Substitutions in a minibinder against a DUF4166 domain-containing protein

The target was a DUF4166 domain-containing protein from Planctomycetia, possibly a single domain of the full protein. Its site combined a helical stretch, strands and neighbouring loops, with many aromatic and aliphatic side chains alongside arginines and histidines.

Target sequence: MGSEFARLHSRIQEQYGITSVSQSAFIGRGVMEEVWHGRWYTVPFLFLGATRRILFPETGRGIPFEIRNYAYLDDLGRETVTWKRVFEFPRRTRDFDEYFVYSERQGGPVLYAGTHQHLSVDLVFEAATDGSLVVTTTRQQVHVGPFSIPFPRFFSGDAWVRESFDEERQCFLVDVAISNRFWGRILGYRGWFRLERVSCSLEDIPDGVHPIRVVGRH

The binder was a 64-residue design with two helices. All structures and binding outcomes described here were predicted by computation, and none came from an experiment.

Starting binder sequence: RENPDVESDNDREFTRLMLVYFKFYYEFAQAMLKEAGAPQSEFDQTEREYKDWVKQLNAILAAN

Co-folded model of the target and the binder:
Amino acid sequence: MGSEFARLHSRIQEQYGITSVSQSAFIGRGVMEEVWHGRWYTVPFLFLGATRRILFPETGRGIPFEIRNYAYLDDLGRETVTWKRVFEFPRRTRDFDEYFVYSERQGGPVLYAGTHQHLSVDLVFEAATDGSLVVTTTRQQVHVGPFSIPFPRFFSGDAWVRESFDEERQCFLVDVAISNRFWGRILGYRGWFRLERVSCSLEDIPDGVHPIRVVGRH
Amino acid sequence: RENPDVESDNDREFTRLMLVYFKFYYEFAQAMLKEAGAPQSEFDQTEREYKDWVKQLNAILAAN
């Protein structure tokens, strides 16, 4: 992310720049103005993912949203930021937990999804001319036991994420769309949140932030 | 770090669920390709991916 990082809006740099030594976490609240999923046939797959805190089948408008970012070294000594997301749907709350693990080999982060890190996605980060962050996905793998295997192309979730900072509203804007060439739109959401840096030592990190299982790279 | 036996059981259950769900979606994908009048190369590629995926997952189940 090197030179791309420096071109991001300063508030986005702040959010993505915390490390295990920063003594800081981020806590944010906002609203996802729209949360959607694709056609009916995507629903069974989204339910499967929800059992591992990977996506969810619920939709809605004006969904209260909470996000927390915690930085630490994982069990393999890698710089990790957990992104805990909470969507407060009318009928139930859904968690969506992701783990950004920074990789020197790729020069950027690898995203592990779910508490057991069964899914990993290599990311491409780009800075737009207005300082917004655009994230797209490349290689996707499934991790089961000691095995790591490519996720089949006809099931892959191709993500496009845009995050920006609105100076007038003093909030972050986020737009997420996940799609597949066969299934079309799978899931997405857009909305806003405000983020506050808080003091947080490694000892202050709550239970449940670390994944249940950590997966090494292959 | 969790108990290895518990983690192994979790991985096997997740693998079995993937096999069930992917079989359904593979069969549905084949039907969609047929309805769209897709070229044979699309059918062949999708079939190769599915068969390879199933082979790998079954090997994982057999090894555990």

In the starting model, the binder's first helix ran from target His118 past Leu48 to Tyr41 and Trp183, while its second helix lay along target Phe147 to Phe154. Each round altered the running best, initially this design, and was compared with it.

In round 1, p.Glu2Met left predicted binding about the same and was not kept. Binder Glu2, in the N-terminal loop, rested against target Ile212, and methionine did likewise. That contact apparently gained nothing from a more hydrophobic side chain.

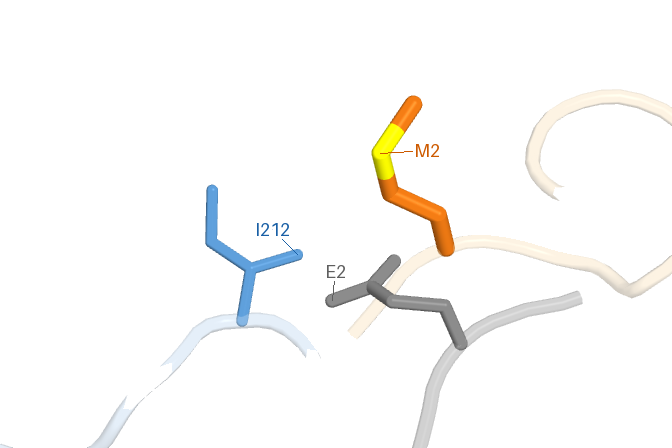
The p.Glu2Met substitution beside target Ile212, with the old side chain in gray, the new one in orange and the target in blue. Each close-up shows one of several predicted models, with close polar atoms joined by dashes; the description keeps to bonds found in a majority of the models.

Round 2 tried p.Glu42Tyr, which ranked level with the running best and was set aside. On the second helix, binder Glu42 had formed a salt bridge with target Arg181, whereas tyrosine only grazed target Phe182. The ion pair seemed dispensable, as such pairs often are where water competes for the charges.

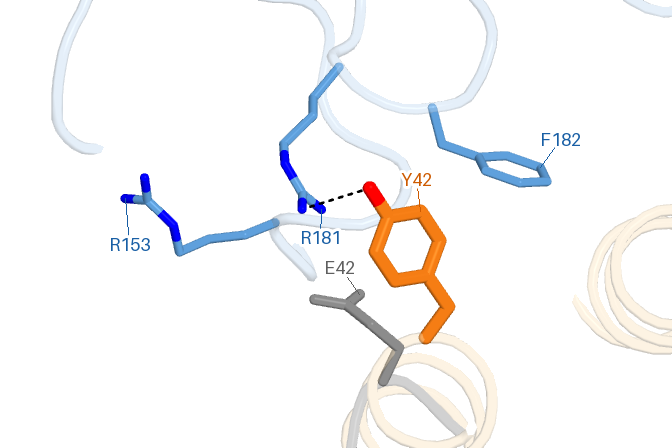
The p.Glu42Tyr substitution with target Arg153, Arg181 and Phe182.

With p.Asp11Glu in round 3, expected affinity was essentially unchanged, so aspartate stayed. Binder Asp11, early in the first helix, hydrogen-bonded to target His118 and the backbone of Gly145, touched Val144 and paired with Arg213. The longer glutamate kept only the His118 bond and formed a salt bridge with target Arg52 instead. An acid here could apparently work with either arginine.

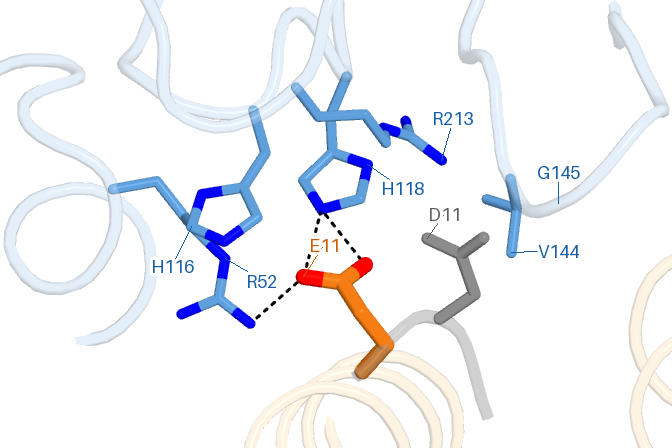
The p.Asp11Glu substitution among target Arg52, His118, Gly145 and Arg213.

Round 4 introduced p.Leu17Lys, which made no appreciable difference to the ranking and was not carried forward. Both side chains at this first-helix position leaned on target Leu48. The hydrocarbon portion of lysine probably stood in for leucine.

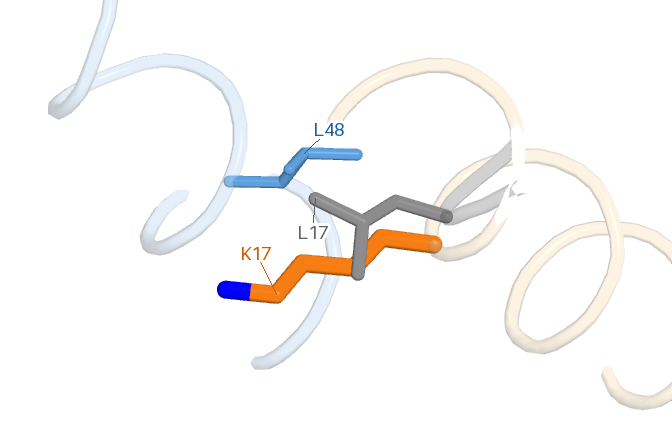
The p.Leu17Lys substitution next to target Leu48.

Round 5 combined p.Phe14Leu and p.Tyr21Pro, and the pair was predicted to improve binding greatly. Both lay in the first helix. Binder Leu14 met target Arg52 and His118, just as phenylalanine had. Binder Tyr21 had lain against target Pro44, Phe45 and Leu48, while the compact proline touched Phe155 instead.

Contacts shifted along the helix as well. Binder Met18 reached target Leu48, binder Phe24 reached target Tyr41 and binder Phe28 reached target Phe182, although binder Ala29 and Met32 left target Trp183. Removing bulk may have let the helix settle differently, but this round alone could not divide the credit. The double variant became the running best.

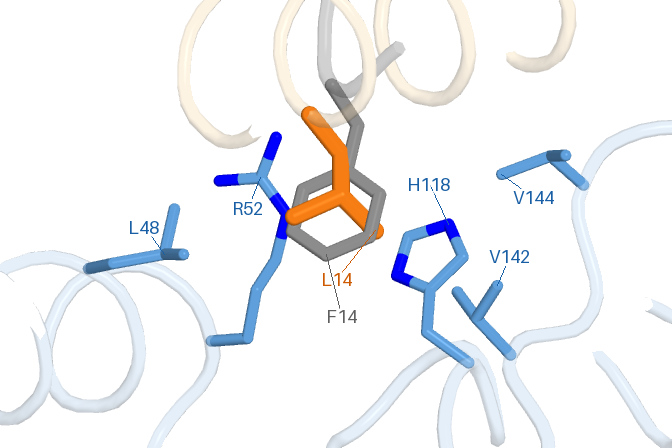
The p.Phe14Leu substitution with target Leu48, Arg52, His118, Val142 and Val144.

In round 6, p.Ile60Val ranked better and was carried forward. Near the end of the second helix, valine touched target Val144 and Phe147, the same partners as isoleucine, with one carbon fewer. Farther away, binder Asn10 gained a hydrogen bond to target Arg52. The smaller side chain may have fitted more comfortably against the target's strands, though the local contacts did not explain the gain.

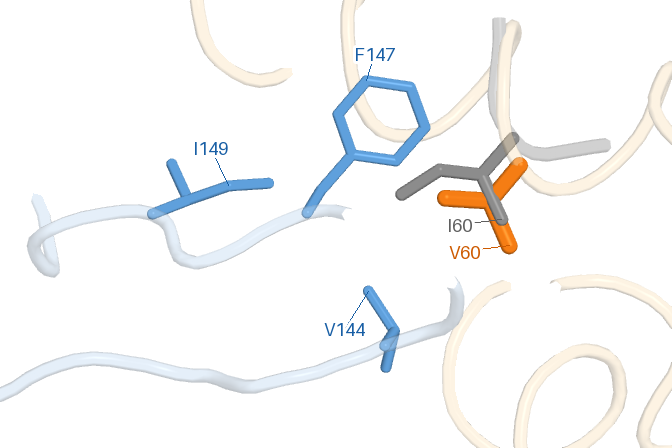
The p.Ile60Val substitution facing target Val144, Phe147 and Ile149.

Round 7 made the reversion p.Pro21Tyr, at a large predicted loss. Tyrosine kept proline's contact with target Phe155 and added Pro44 and Leu48, but binder Met18 came away from target Leu48 and Phe155, and binder Thr46 from target Phe154. The ring plausibly held its neighbours off the surface while making contacts of its own. Since binder Leu14 was unchanged, this comparison isolated a strong preference for proline over tyrosine, even though proline usually strains a helix. Pro21 stayed.

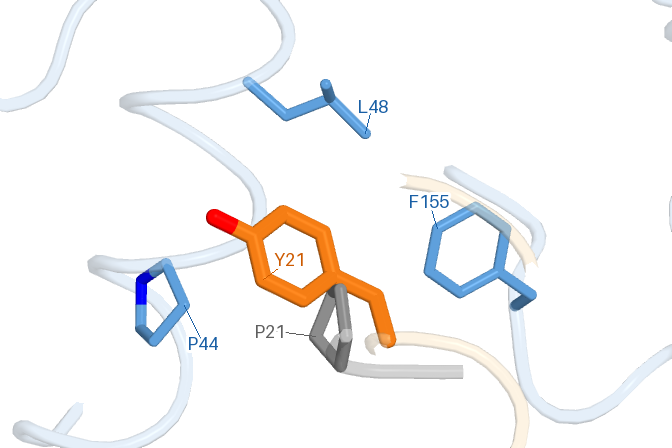
The p.Pro21Tyr substitution with target Pro44, Leu48 and Phe155.

The substitution in round 8, p.Phe28Arg, was expected to reduce affinity sharply. Binder Phe28, on the first helix, had nestled among target Tyr41, Phe182 and Trp183, and arginine retained only Trp183. A flexible, charged side chain was probably a poor replacement for a nonpolar ring in this aromatic cluster. Phenylalanine was retained.

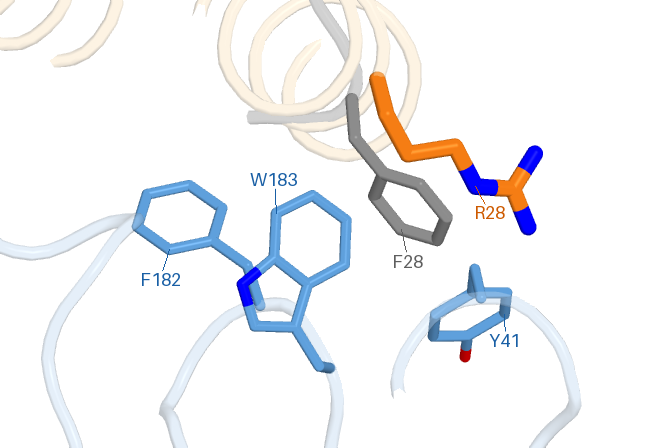
The p.Phe28Arg substitution among target Tyr41, Phe182 and Trp183.

Round 9 tested p.Leu14Asp, which ranked far worse and was dropped. Aspartate exchanged leucine's packing against target Arg52 and His118 for a salt bridge with Arg52. Meanwhile, binder Asn10 lost its hydrogen bonds to that arginine and binder Glu13 lost its salt bridge to it. The new charge thus appeared to compete for a partner that was already engaged, while also removing nonpolar surface.

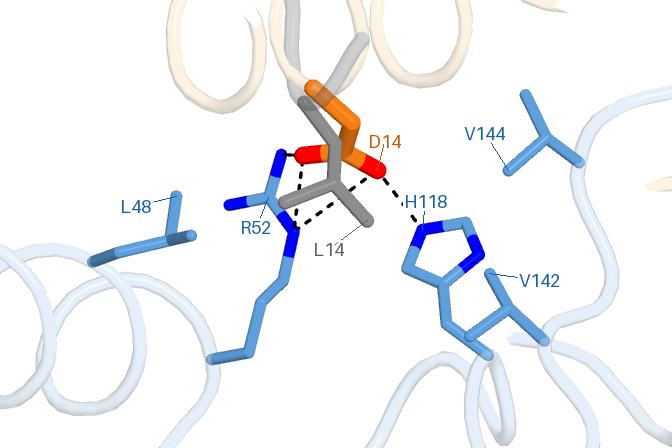
The p.Leu14Asp substitution with target Leu48, Arg52, His118, Val142 and Val144.

In round 10, p.Tyr26Val was predicted to impair binding severely and was not kept. Either residue at this first-helix position touched target Phe154. With valine, however, binder Met18 lost target Phe155 and binder Tyr25 lost its hydrogen bond to the backbone of target Phe45. The short, branched side chain may have covered less of Phe154 or supported the helix less well.

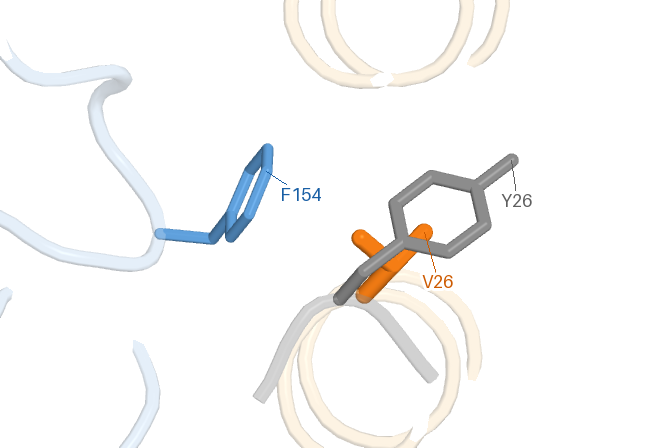
The p.Tyr26Val substitution beside target Phe154.

Round 11 brought p.Val6Gln and no real change in predicted binding. Neither residue, at the beginning of the first helix, made a lasting contact with the target, which probably explained the indifference. The running best kept valine.

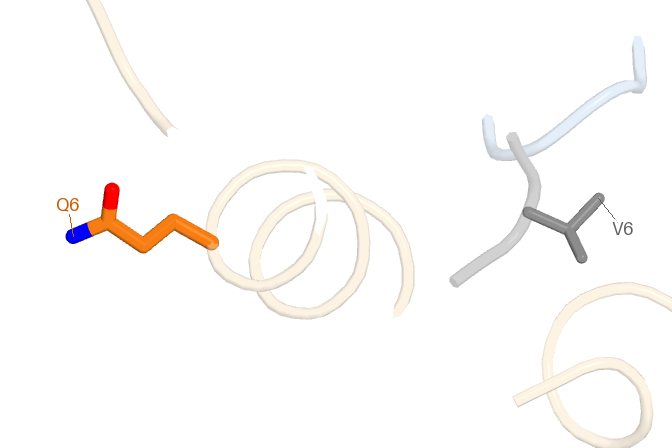
The p.Val6Gln substitution, with the old binder laid onto the new pose and no target residue near enough to draw.

Round 12 paired p.Met18Trp with p.Tyr26Met, and the result was a large predicted loss. Binder Met18 had fitted against target Leu48, Val142 and Phe155, and binder Tyr26 against target Phe154. The variant could not be placed reliably on the target, so its contacts were unknown. Tryptophan may have been too bulky, or the tyrosine ring may have been missed, as round 10 suggested. The effects could not be separated, and neither substitution was kept.

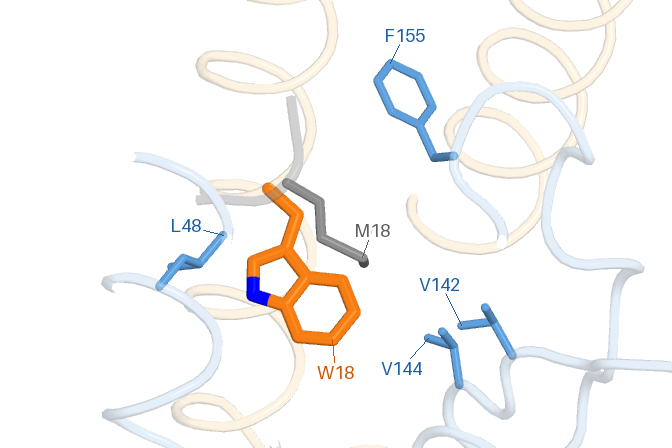
The p.Met18Trp substitution with target Leu48, Val142, Val144 and Phe155.

In round 13, p.Arg1Tyr and p.Tyr50Leu together ranked far worse, and both were discarded. Binder Arg1 had no persistent target partner, whereas binder Tyr50, on the second helix, had rested on target Phe154. The modelled arrangement was again too uncertain to interpret. Loss of the ring at position 50 seemed the likelier cause, but neither change was tested alone.

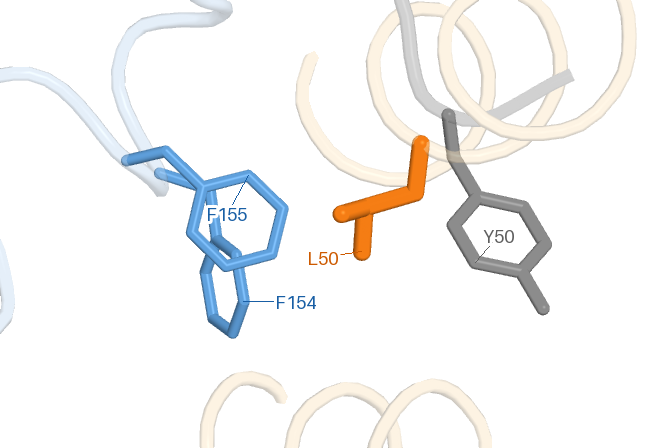
The p.Tyr50Leu substitution near target Phe154 and Phe155.

Round 14 introduced p.Phe22Gly, which was expected to enhance affinity and entered the running best. Binder Phe22, on the first helix, had pressed against target Pro152, Phe154 and Phe155, while glycine merely brushed the two phenylalanines. Binder Trp53 now reached target Phe154, binder Glu49 packed against target Arg153, and binder Asn10 hydrogen-bonded to target His116. Against that, binder Pro21 lost target Phe155 and binder Phe28 lost target Phe182. Glycine offers little surface and tends to weaken helices, so the benefit was probably indirect, perhaps from making room for the target loop to meet the second helix.

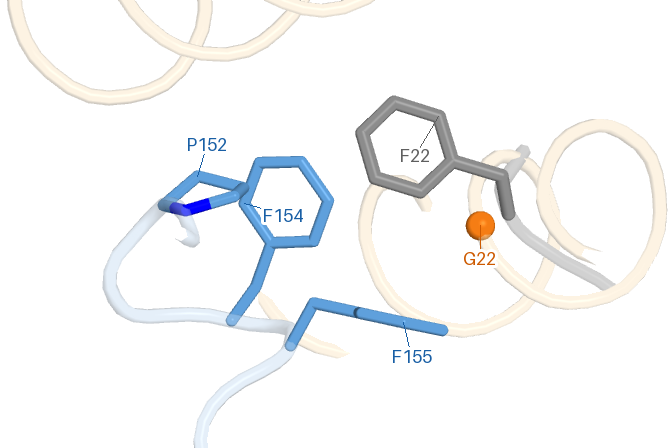
The p.Phe22Gly substitution with target Pro152, Phe154 and Phe155.

In round 15, p.Val60Leu gave a predicted loss, and valine stayed. Leucine still touched target Val144 and Phe147, but the distant binder residues Glu2 and Asn10 lost their hydrogen bonds to target His116. Valine had now outranked both isoleucine and leucine, suggesting that extra bulk here subtly altered how the binder sat.

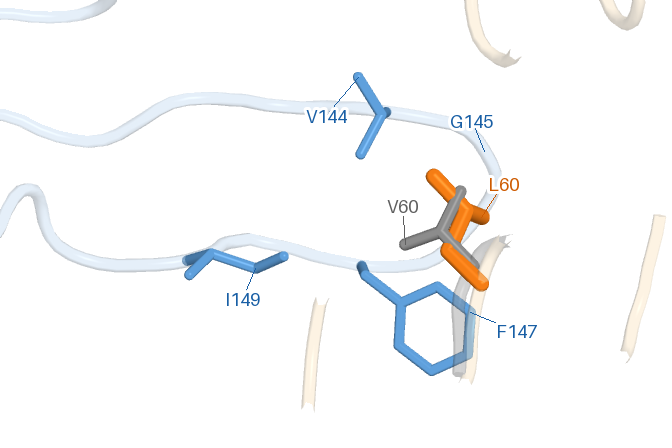
The p.Val60Leu substitution facing target Val144, Gly145, Phe147 and Ile149.

Round 16 tried p.Asp11Val, which was predicted to impair binding and was rejected. Valine preserved the contact with target Val144 but could not reproduce the hydrogen bonds to His118 and Gly145 or the salt bridge with Arg213. Binder Asn10 also lost its bonds to target Arg52. Because glutamate had been tolerated, the useful feature seemed to be a carboxylate able to engage target His118 and a nearby arginine.

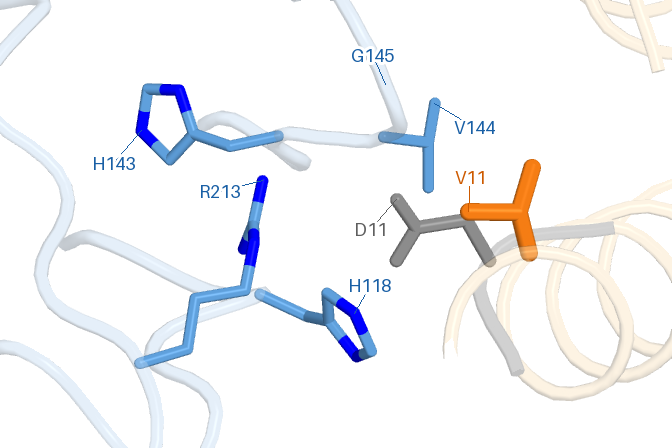
The p.Asp11Val substitution among target His118, Val144, Gly145 and Arg213.

The best design overall came from round 14 and carried p.Phe14Leu, p.Tyr21Pro, p.Phe22Gly and p.Ile60Val. It ranked far better than the start, and its interface was predicted with confidence.

Final binder sequence: RENPDVESDNDRELTRLMLVPGKFYYEFAQAMLKEAGAPQSEFDQTEREYKDWVKQLNAVLAAN

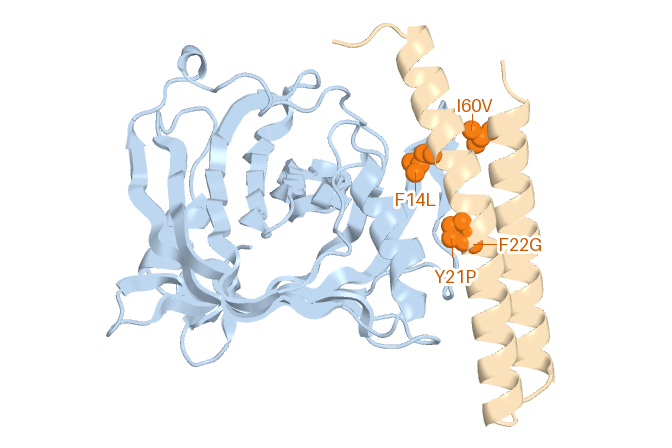
The whole final complex, with the target in pale blue, the binder in pale orange and the side chains that differ from the start as orange spheres.

Taken together, the predictions favored a binder with aromatic contacts arranged around a compact middle on its first helix. Binder Phe28 suited target Tyr41 and Trp183, and binder Tyr26 suited target Phe154. Binder Met18 and Tyr50 also lay in this hydrophobic interface but were changed only in pairs, while the roles of Tyr25 and Trp53 rested on modelled contacts alone. Proline at binder position 21 and glycine at 22 were preferred to the original rings, and valine at 60 to its larger relatives. At the polar end, the models favored an acid at position 11 near target His118, with leucine at 14 leaving target Arg52 available to binder Asn10 and Glu13.

Binder positions 2, 6, 17 and 42 tolerated the one alternative tried at each. The changes to avoid, according to the predictions, were an acid at 14, arginine at 28, valine at 11 or 26, and added bulk at 21, 22 or 60.